# Notebook: an antibody Fv against UPF0235 protein HKO70_01645

Target, UPF0235 protein HKO70_01645 from Acidimicrobiia: MADPLRFEVRVRPRARSTSVGGTWGPADALVVSVTAPAVDGQGNRAVLKLLASALHVRPRQLSIASGAHHRSKVIELSDPPPGTRDRLEHLRVDPG

Starting Fv, heavy and light chains, each numbered sequentially: VH: EVQLQQSGPELVKPGASVKVSCKASGYTFTDYAIYWVKQNHGESLEWIAYINYYRGRTFYNQKFQGKATVTLDKSSSTAFMHLNSLTSEDSAVYYCARARDSIDFWGQGTLVTVSA VL: QAVVTQESALTTSPGETVTLTCRSSTGADLDGYYVNWVQEKPDHLFSGLIGVMNKRLPGVPARFSGSLTGDKAVLTITGAQTEDEAIYFCALIYGRGLVFGGGTKLTVL

Co-folded model of the target and the binder:
Amino acid sequence: MADPLRFEVRVRPRARSTSVGGTWGPADALVVSVTAPAVDGQGNRAVLKLLASALHVRPRQLSIASGAHHRSKVIELSDPPPGTRDRLEHLRVDPG
Amino acid sequence: EVQLQQSGPELVKPGASVKVSCKASGYTFTDYAIYWVKQNHGESLEWIAYINYYRGRTFYNQKFQGKATVTLDKSSSTAFMHLNSLTSEDSAVYYCARARDSIDFWGQGTLVTVSA
Amino acid sequence: QAVVTQESALTTSPGETVTLTCRSSTGADLDGYYVNWVQEKPDHLFSGLIGVMNKRLPGVPARFSGSLTGDKAVLTITGAQTEDEAIYFCALIYGRGLVFGGGTKLTVL
Repeated sequence: MADPLRFEVRVRPRARSTSVGGTWGPADALVVSVTAPAVDGQGNRAVLKLLASALHVRPRQLSIASGAHHRSKVIELSDPPPGTRDRLEHLRVDPG
Repeated sequence: EVQLQQSGPELVKPGASVKVSCKASGYTFTDYAIYWVKQNHGESLEWIAYINYYRGRTFYNQKFQGKATVTLDKSSSTAFMHLNSLTSEDSAVYYCARARDSIDFWGQGTLVTVSA
Repeated sequence: QAVVTQESALTTSPGETVTLTCRSSTGADLDGYYVNWVQEKPDHLFSGLIGVMNKRLPGVPARFSGSLTGDKAVLTITGAQTEDEAIYFCALIYGRGLVFGGGTKLTVL
């Protein structure tokens, strides 16, 4: 079992389309664009679903460690597959 | 103890260049970005640029494009800002500050005086 | 073009509660920014006070608190001390940029 991986995301709500890619702020938070207008439970589920697809993991491996009601969130990925850190860096440099 | 130690004051002539250093200690240098900030004669603050160490990405305030160049030396945990083609308008105190999501620690400032 | 405005100067007395304001110049909400409060003491001594989500930064006295509602961020000093005489800036991170308010000079007499 691999140690959990934590990383920062910045949610862009009410986007024209969904995407995962690029960075925001001095911590290079990974940008997640969603069409939903809110940072509520359904918005959070959409964010986790997009991240799971982008990182090739199951949604249940992802949780919000902090910032559930804010655009800036810390995500925890349990049991990350090998190469997840490289995949994450690839998403950060590839504008979505 | 987190510290950002900046290089000493500079007195230079118009048209010269200056390189300000900002040495970090007391933390993992690669976990934080470094912002560079200008303060004109104790007045307003202006953001110049920031540099993200672990990716080496730089971003500039458009006003300072071509004036300022920011770099890092990872082996010495030191950030640098080079200011070229100096004029009297560049006379100011310049600061480095670290940030991750919050801006918490600042250097002591470097006075740059441009005088004929 | 200021993104935010602050009071230019305020005067208070030791023991009083004082509020400093950082307000959007356009009326736009500030929740899209990382809002920070920074203190400048004499001889260019800068330090962070309040960070993202109004978190008091480590080592900052408990009398300092922040709030953010809509187009306004507020720094509150509950029971001002003479050593709180300083200039206070709000500092806003938006994407890759950083914008400062004009600063509030607080005098404690």

Every structure here, and every verdict on binding, is computed from a modelled interface; nothing was measured.

## Step 1: heavy-chain Y35→R/Y54→R, light-chain G32→W/Y94→L

What heavy-chain Y35→R/Y54→R with light-chain G32→W/Y94→L did to predicted binding was weaken it. The replacements fell in CDR-H1, CDR-H2, CDR-L1 and CDR-L3. The model could not place the binder reliably before or after, so no contacts explain the loss. Three tyrosine rings disappeared and two positive charges arrived, which may have suited the surface poorly. The parent sequence stayed as it was.

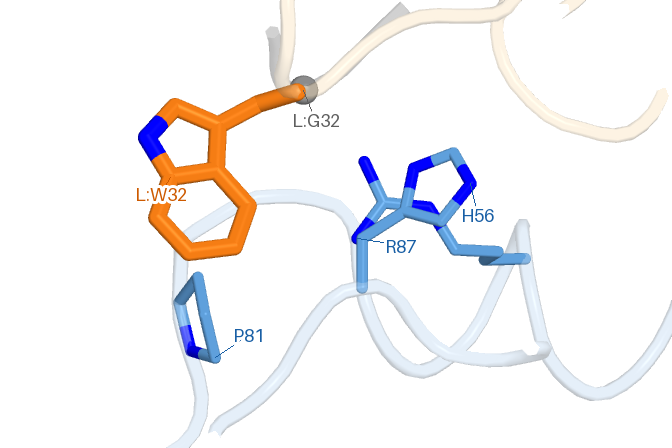
Close-up of light-chain G32→W, the old binder laid onto the new pose, with the old side chain gray, the new one orange and target residues H56, P81 and R87 blue. In every panel, a dashed line is a polar contact in that particular model; some don't hold up in repeat predictions, and the text doesn't count them.

## Step 2: heavy-chain N52→V, light-chain Y94→F/G95→M/R96→Y

When heavy-chain N52→V and light-chain Y94→F/G95→M/R96→Y were put into the binder, predicted affinity for the target fell. Position 52 lies in CDR-H2; the other three are consecutive in CDR-L3. Contacts were again unresolved on both sides of the comparison. Together the replacements removed an amide, a hydroxyl and a positive charge, so lost polarity is one possible reason. The parent sequence was kept.

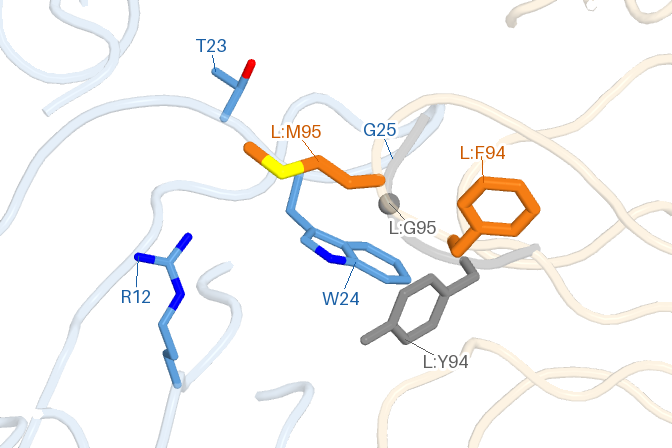
Close-up of light-chain Y94→F/G95→M with target residues R12, T23, W24 and G25.

## Step 3: heavy-chain A33→W/R100→F, light-chain M53→L/R96→T

Where heavy-chain A33→W/R100→F and light-chain M53→L/R96→T were made, this binder's predicted affinity slipped. These positions span CDR-H1, CDR-H3, CDR-L2 and CDR-L3. No reliable contacts were available for either version. The set added a bulky ring at 33 and removed two arginine charges, and either change might have hurt; the step cannot separate them. The parent sequence was unchanged.

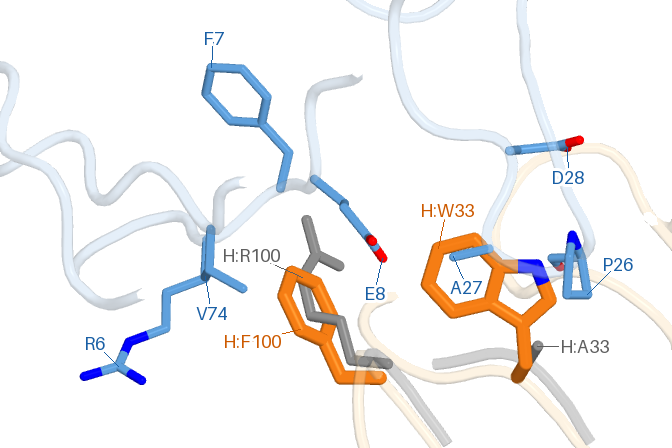
Close-up of heavy-chain A33→W/R100→F, the old binder laid onto the new pose, with target residues R6, F7, E8, P26, A27, D28 and V74.

## Step 4: heavy-chain R100→V, light-chain M53→N

Heavy-chain R100→V with light-chain M53→N, and the modelled consequence for complex formation with the target: a loss. Position 100 is in CDR-H3 and position 53 in CDR-L2. The poses remained too uncertain to assign contacts. Valine is shorter than arginine and has no polar group, which may have cost something at 100, but asparagine at 53 could equally have contributed. The parent sequence stood.

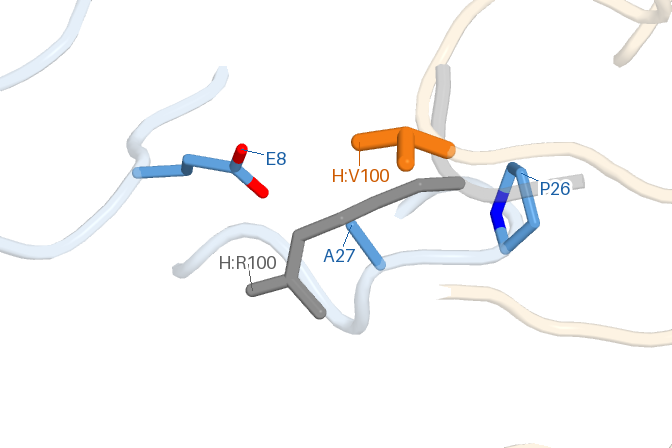
Close-up of heavy-chain R100→V with target residues E8, P26 and A27.

## Step 5: heavy-chain Y54→R/R55→Y/R57→T, light-chain G95→S

Heavy-chain Y54→R/R55→Y/R57→T with light-chain G95→S yielded a binder predicted to grip the target about as firmly as the parent sequence. Three replacements sat in CDR-H2 and one in CDR-L3, all without dependable contacts. Positions 54 and 55 simply exchanged tyrosine and arginine, so the local mix of ring and charge survived, which may be why little changed. The parent sequence was not replaced.

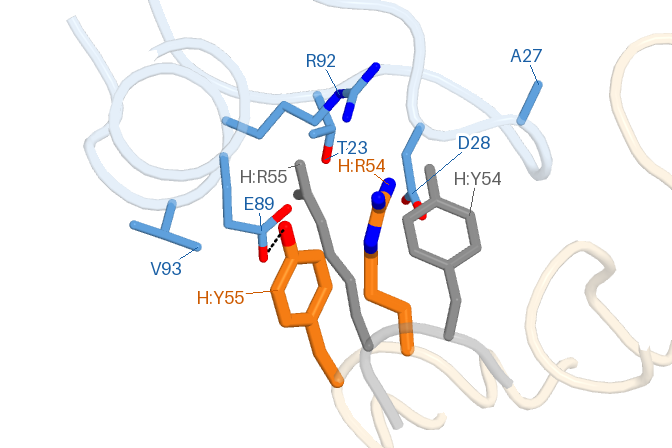
Close-up of heavy-chain Y54→R/R55→Y with target residues T23, A27, D28, E89, R92 and V93.

## Step 6: light-chain G95→D

What light-chain G95→D did to predicted binding was strengthen it. This was a lone replacement in CDR-L3, so the gain belongs to it. The parent's G95 had no trustworthy contacts; in the new model, D95 lay against the target's W24 and its side chain hydrogen-bonded to the backbone of the target's G25. Glycine has no side chain to offer such a bond, a likely reason for the improvement. The D95 version became the parent sequence.

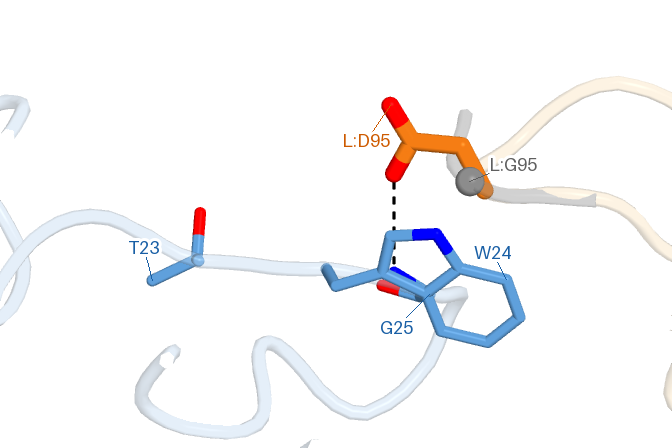
Close-up of light-chain G95→D with target residues T23, W24 and G25.

## Step 7: heavy-chain Y50→D/N52→P

When heavy-chain Y50→D/N52→P was put into the binder, predicted affinity for the target fell. Both positions are in CDR-H2. In the parent, Y50 packed against the target's P26 and N52 hydrogen-bonded to the target's D28. Neither new residue could be placed with confidence. Aspartate has no ring to set against P26, and proline's side chain cannot hydrogen-bond, so both contacts were probably forfeited. The parent sequence was retained.

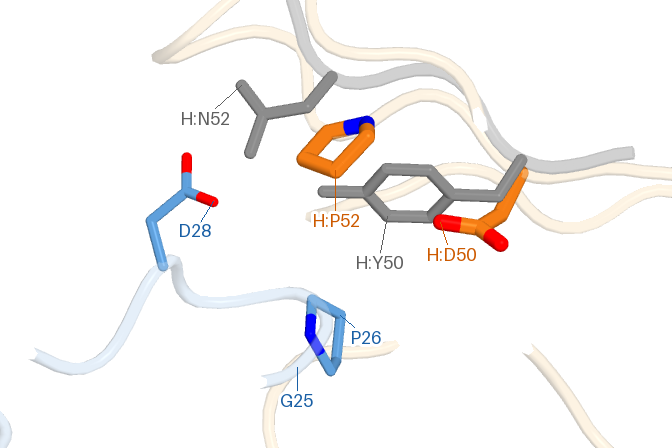
Close-up of heavy-chain Y50→D/N52→P with target residues G25, P26 and D28.

## Step 8: heavy-chain T58→A/R100→K, light-chain M53→E/D95→N

Where heavy-chain T58→A/R100→K and light-chain M53→E/D95→N were made, this binder's predicted affinity slipped. In the parent, T58 (CDR-H2) had no lasting contact. R100 (CDR-H3) formed a salt bridge with the target's E8 and packed on its A27, M53 (CDR-L2) rested on H70, and D95 (CDR-L3) kept its W24 and G25 contacts. None of the new residues was reliably placed. Glutamate is charged where methionine had been nonpolar, one plausible cost among several. The parent sequence carried on.

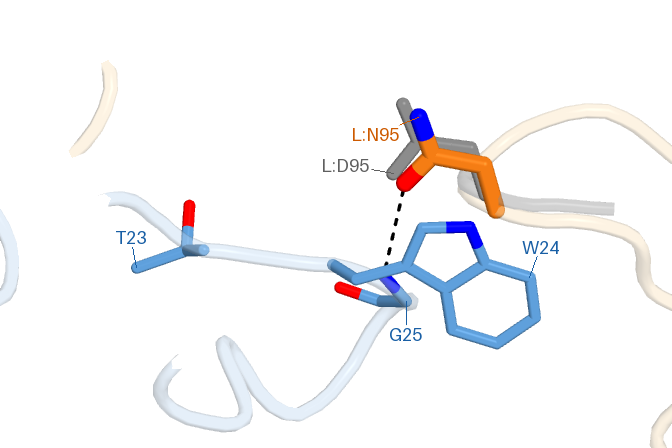
Close-up of light-chain D95→N with target residues T23, W24 and G25.

## Step 9: heavy-chain Y54→F, light-chain G32→D

Heavy-chain Y54→F with light-chain G32→D, and the modelled consequence for complex formation with the target: a gain. In CDR-H2, Y54 had only grazed the target's E89, and F54 made no lasting contact. In CDR-L1, residue 32 kept its backbone hydrogen bond to the target's R10, while the new aspartate formed a salt bridge with R71. Neighboring light-chain D31 lost its own salt bridge to R71, so the contacts show a handover more than a clear surplus, and the gain is only partly explained. Both replacements entered the parent sequence.

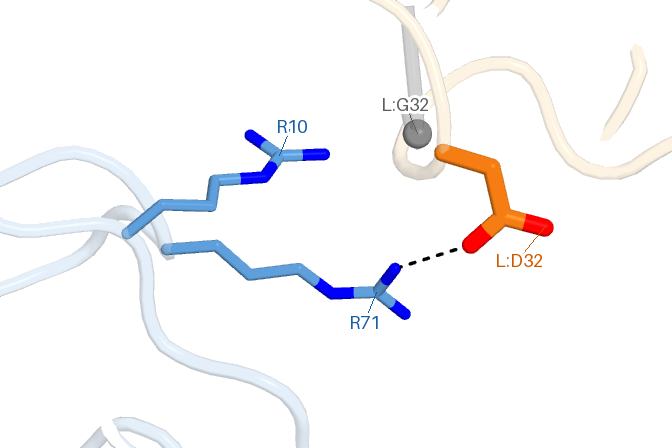
Close-up of light-chain G32→D with target residues R10 and R71.

## Step 10: heavy-chain Y50→L, light-chain Y34→F

Heavy-chain Y50→L with light-chain Y34→F yielded a binder predicted to grip the target about as firmly as the parent sequence. In CDR-H2, L50 still packed on the target's P26 but lost Y50's hydrogen bond to that residue's backbone. In CDR-L1, F34 stayed against W24 and P26 and packed on S72, to which Y34 had hydrogen-bonded. Heavy-chain N52 gained a bond to the P26 backbone, and light-chain R96 now packed on G25. Retained nonpolar packing probably offset the lost hydroxyls. The parent sequence remained.

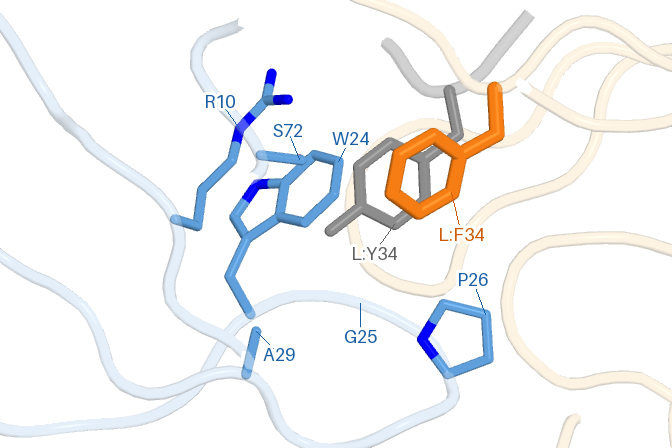
Close-up of light-chain Y34→F with target residues R10, W24, G25, P26, A29 and S72.

## Step 11: heavy-chain Y35→K/Y50→F, light-chain I93→L/Y94→R

What heavy-chain Y35→K/Y50→F with light-chain I93→L/Y94→R did to predicted binding was weaken it greatly. In the parent, Y35 (CDR-H1), Y50 (CDR-H2) and I93 (CDR-L3) all packed on the target's P26, with Y50 also bonding to its backbone, and Y94 (CDR-L3) covered W24. No replacement was confidently placed. Lysine and arginine brought charge to spots where rings had met P26 and W24, a likely contributor, though the four effects cannot be separated. The parent sequence was kept.

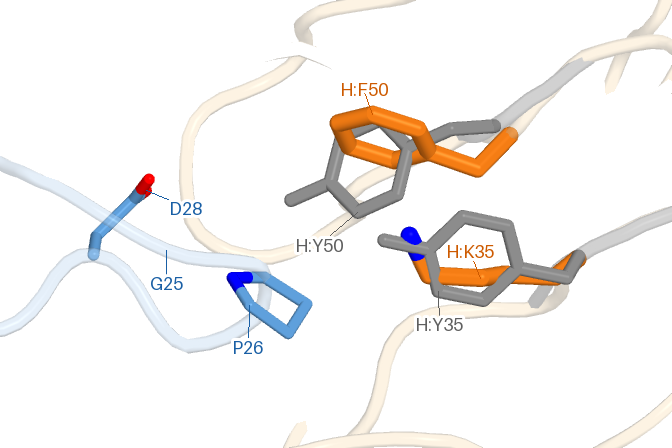
Close-up of heavy-chain Y35→K/Y50→F, the variant laid onto the earlier design's pose, with target residues G25, P26 and D28.

## Step 12: heavy-chain R100→Q, light-chain D95→N

When heavy-chain R100→Q and light-chain D95→N were put into the binder, predicted affinity for the target roughly held. In CDR-H3, Q100 gave up the salt bridge with the target's E8 but still packed on A27. In CDR-L3, N95 preserved both the W24 packing and the hydrogen bond to the G25 backbone. Light-chain Y34 lost its bond to S72. Both newcomers are polar and similar in size to what they replaced, which may be why the interface tolerated them. The parent sequence did not change.

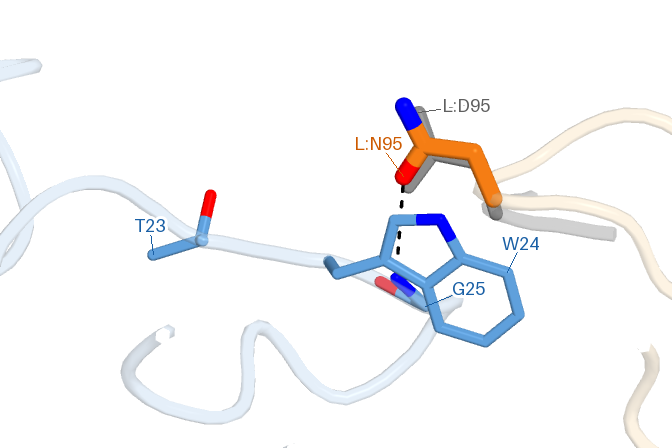
Close-up of light-chain D95→N with target residues T23, W24 and G25.

## Step 13: heavy-chain R100→S, light-chain Y94→R

Where heavy-chain R100→S and light-chain Y94→R were made, this binder's predicted affinity slipped. In CDR-H3, S100 lost the salt bridge with the target's E8 and had only marginal contact with P26 and A27. In CDR-L3, R94 had a weak hold on W24, where Y94 had packed well. Light-chain D31 regained a salt bridge with R71, while Y34 lost its bond to S72. Serine is much shorter than arginine, which probably accounts for the thinner contact at 100. The parent sequence stayed.

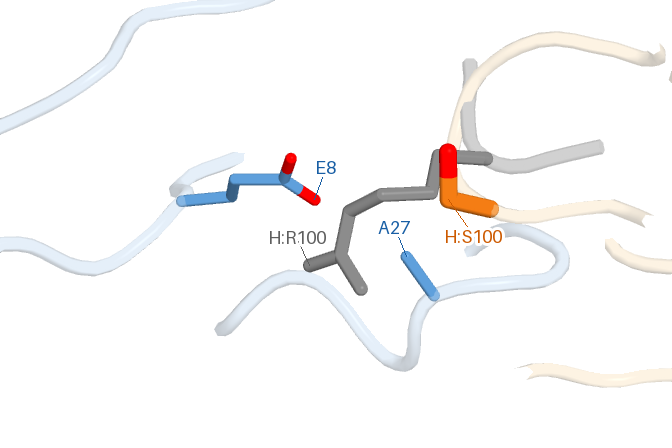
Close-up of heavy-chain R100→S with target residues E8 and A27.

## Step 14: light-chain D31→Y

Light-chain D31→Y, and the modelled consequence for complex formation with the target: essentially no difference. In CDR-L1, D31 had reached the target's R10 only through a backbone hydrogen bond, and Y31 kept just a faint contact there. Light-chain R96 gained packing on G25. Since D31's side chain had no modelled contact of its own, its charge was probably expendable. The parent sequence was left alone.

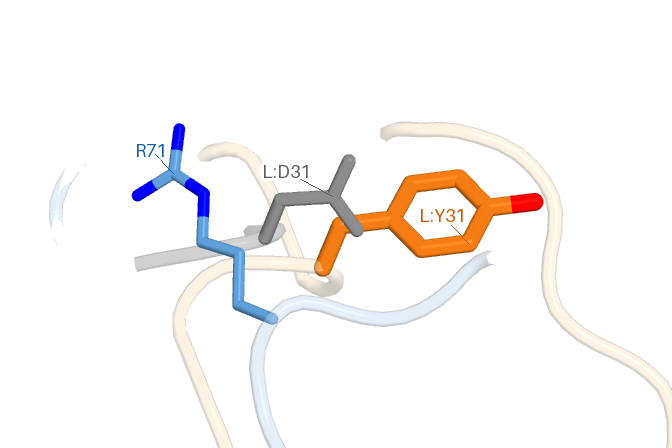
Close-up of light-chain D31→Y with target residue R71.

## Step 15: heavy-chain I103→L, light-chain D31→Y/R96→K/G97→L

Heavy-chain I103→L with light-chain D31→Y/R96→K/G97→L yielded a binder predicted to grip the target far more firmly than the parent sequence. In CDR-L1, Y31 made backbone hydrogen bonds to the target's R10 and R71. In CDR-L3, K96 preserved the salt bridge with D28, exchanged a bond to T23 for one to the G25 backbone, and packed on G25. Heavy-chain R100 gained a backbone-to-backbone bond with A27. Against that, heavy-chain R57 lost T23 and light-chain Y34 lost S72. Positions 103 and 97 had no lasting contact in either version. Lysine's retained positive charge suits D28, but the contacts do not account for so large a gain, nor can it be assigned to one replacement. All four entered the parent sequence.

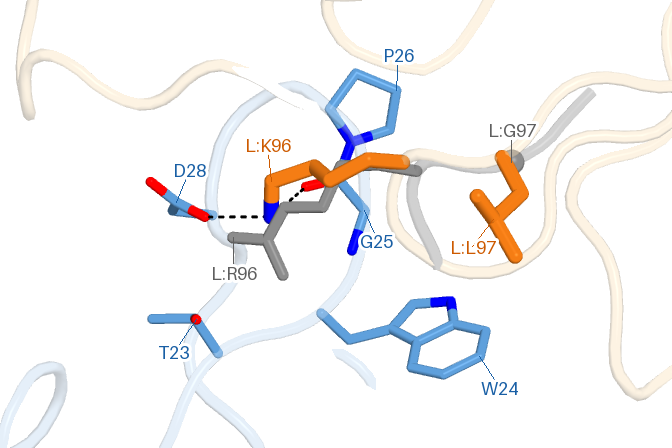
Close-up of light-chain R96→K/G97→L with target residues T23, W24, G25, P26 and D28.

## Step 16: heavy-chain R55→N/A99→G, light-chain D32→G/M53→T

What heavy-chain R55→N/A99→G with light-chain D32→G/M53→T did to predicted binding was weaken it greatly. In CDR-H2, R55 had formed salt bridges with the target's D28 and E89 and packed on D28 and R92, despite sharing R92's charge. In CDR-H3, A99 had only skimmed P26. In CDR-L1, D32 had paired with R71, and in CDR-L2, M53 had packed on H70. No new residue was reliably placed. Losing two charged partners probably mattered, though their shares are unknown. The parent sequence was retained.

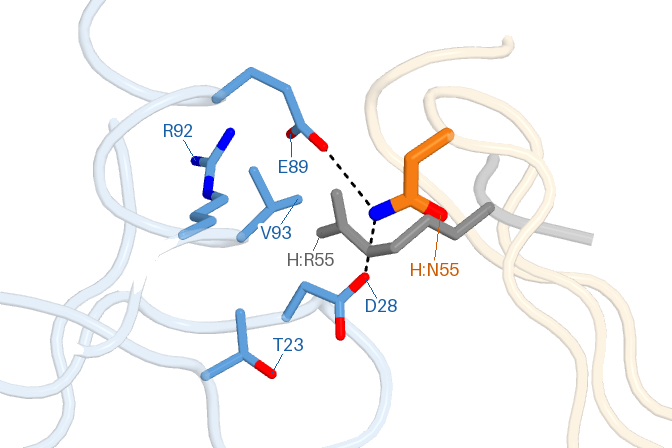
Close-up of heavy-chain R55→N with target residues T23, D28, E89, R92 and V93.

## The resulting design

The strongest predicted binder was the one from step 15, modelled as far better than the start, with moderate confidence in its interface: VH: EVQLQQSGPELVKPGASVKVSCKASGYTFTDYAIYWVKQNHGESLEWIAYINYFRGRTFYNQKFQGKATVTLDKSSSTAFMHLNSLTSEDSAVYYCARARDSLDFWGQGTLVTVSA VL: QAVVTQESALTTSPGETVTLTCRSSTGADLYDYYVNWVQEKPDHLFSGLIGVMNKRLPGVPARFSGSLTGDKAVLTITGAQTEDEAIYFCALIYDKLLVFGGGTKLTVL

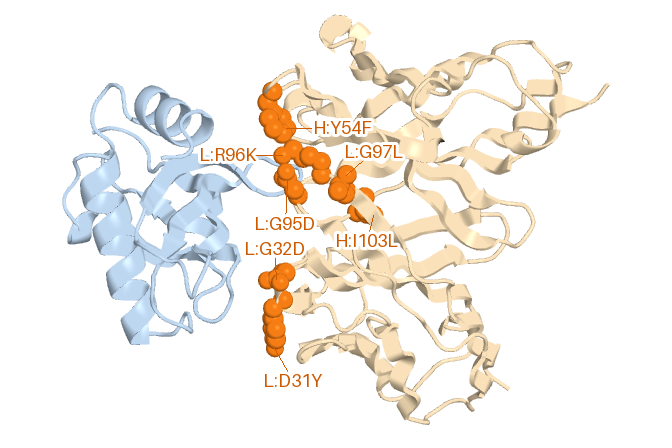
The whole final complex, with the target pale blue, the binder pale orange and the side chains that differ from the start shown as orange spheres.

## What this target wants from a binder

The predictions favor an antibody that encloses the target's W24–D28 stretch with nonpolar and aromatic side chains, then adds charges matched to the residues around it.

Around P26, they favor keeping heavy-chain A33, Y35 and Y50 and light-chain Y34 and I93. Leucine at heavy-chain 50 and phenylalanine at light-chain 34 were tolerated together, so packing seems to matter more there than the hydroxyls. Light-chain Y94 belongs over W24; every set that changed it fared worse, although always alongside other replacements.

Light-chain 95 has the clearest lesson: aspartate alone improved on glycine. Asparagine kept the same contacts in one tolerated pair, so a compact side chain able to hydrogen-bond to G25 appears to matter more than the negative charge.

For charge, the predictions favor a positive residue at light-chain 96 facing D28, arginine at heavy-chain 55 near D28 and E89, and aspartate at light-chain 32 facing R71. At heavy-chain 100, arginine is favored, yet glutamine was tolerated without the E8 salt bridge, so reach and packing on A27 may count for more. Methionine at light-chain 53 suits H70; all four alternatives appeared in weaker sets.

What to avoid, on this evidence, is positive charge at heavy-chain 35 or light-chain 94, aspartate at heavy-chain 50, and short or purely nonpolar side chains at heavy-chain 100. Most of these warnings come from combined replacements, so testing them singly would be the natural way to firm them up.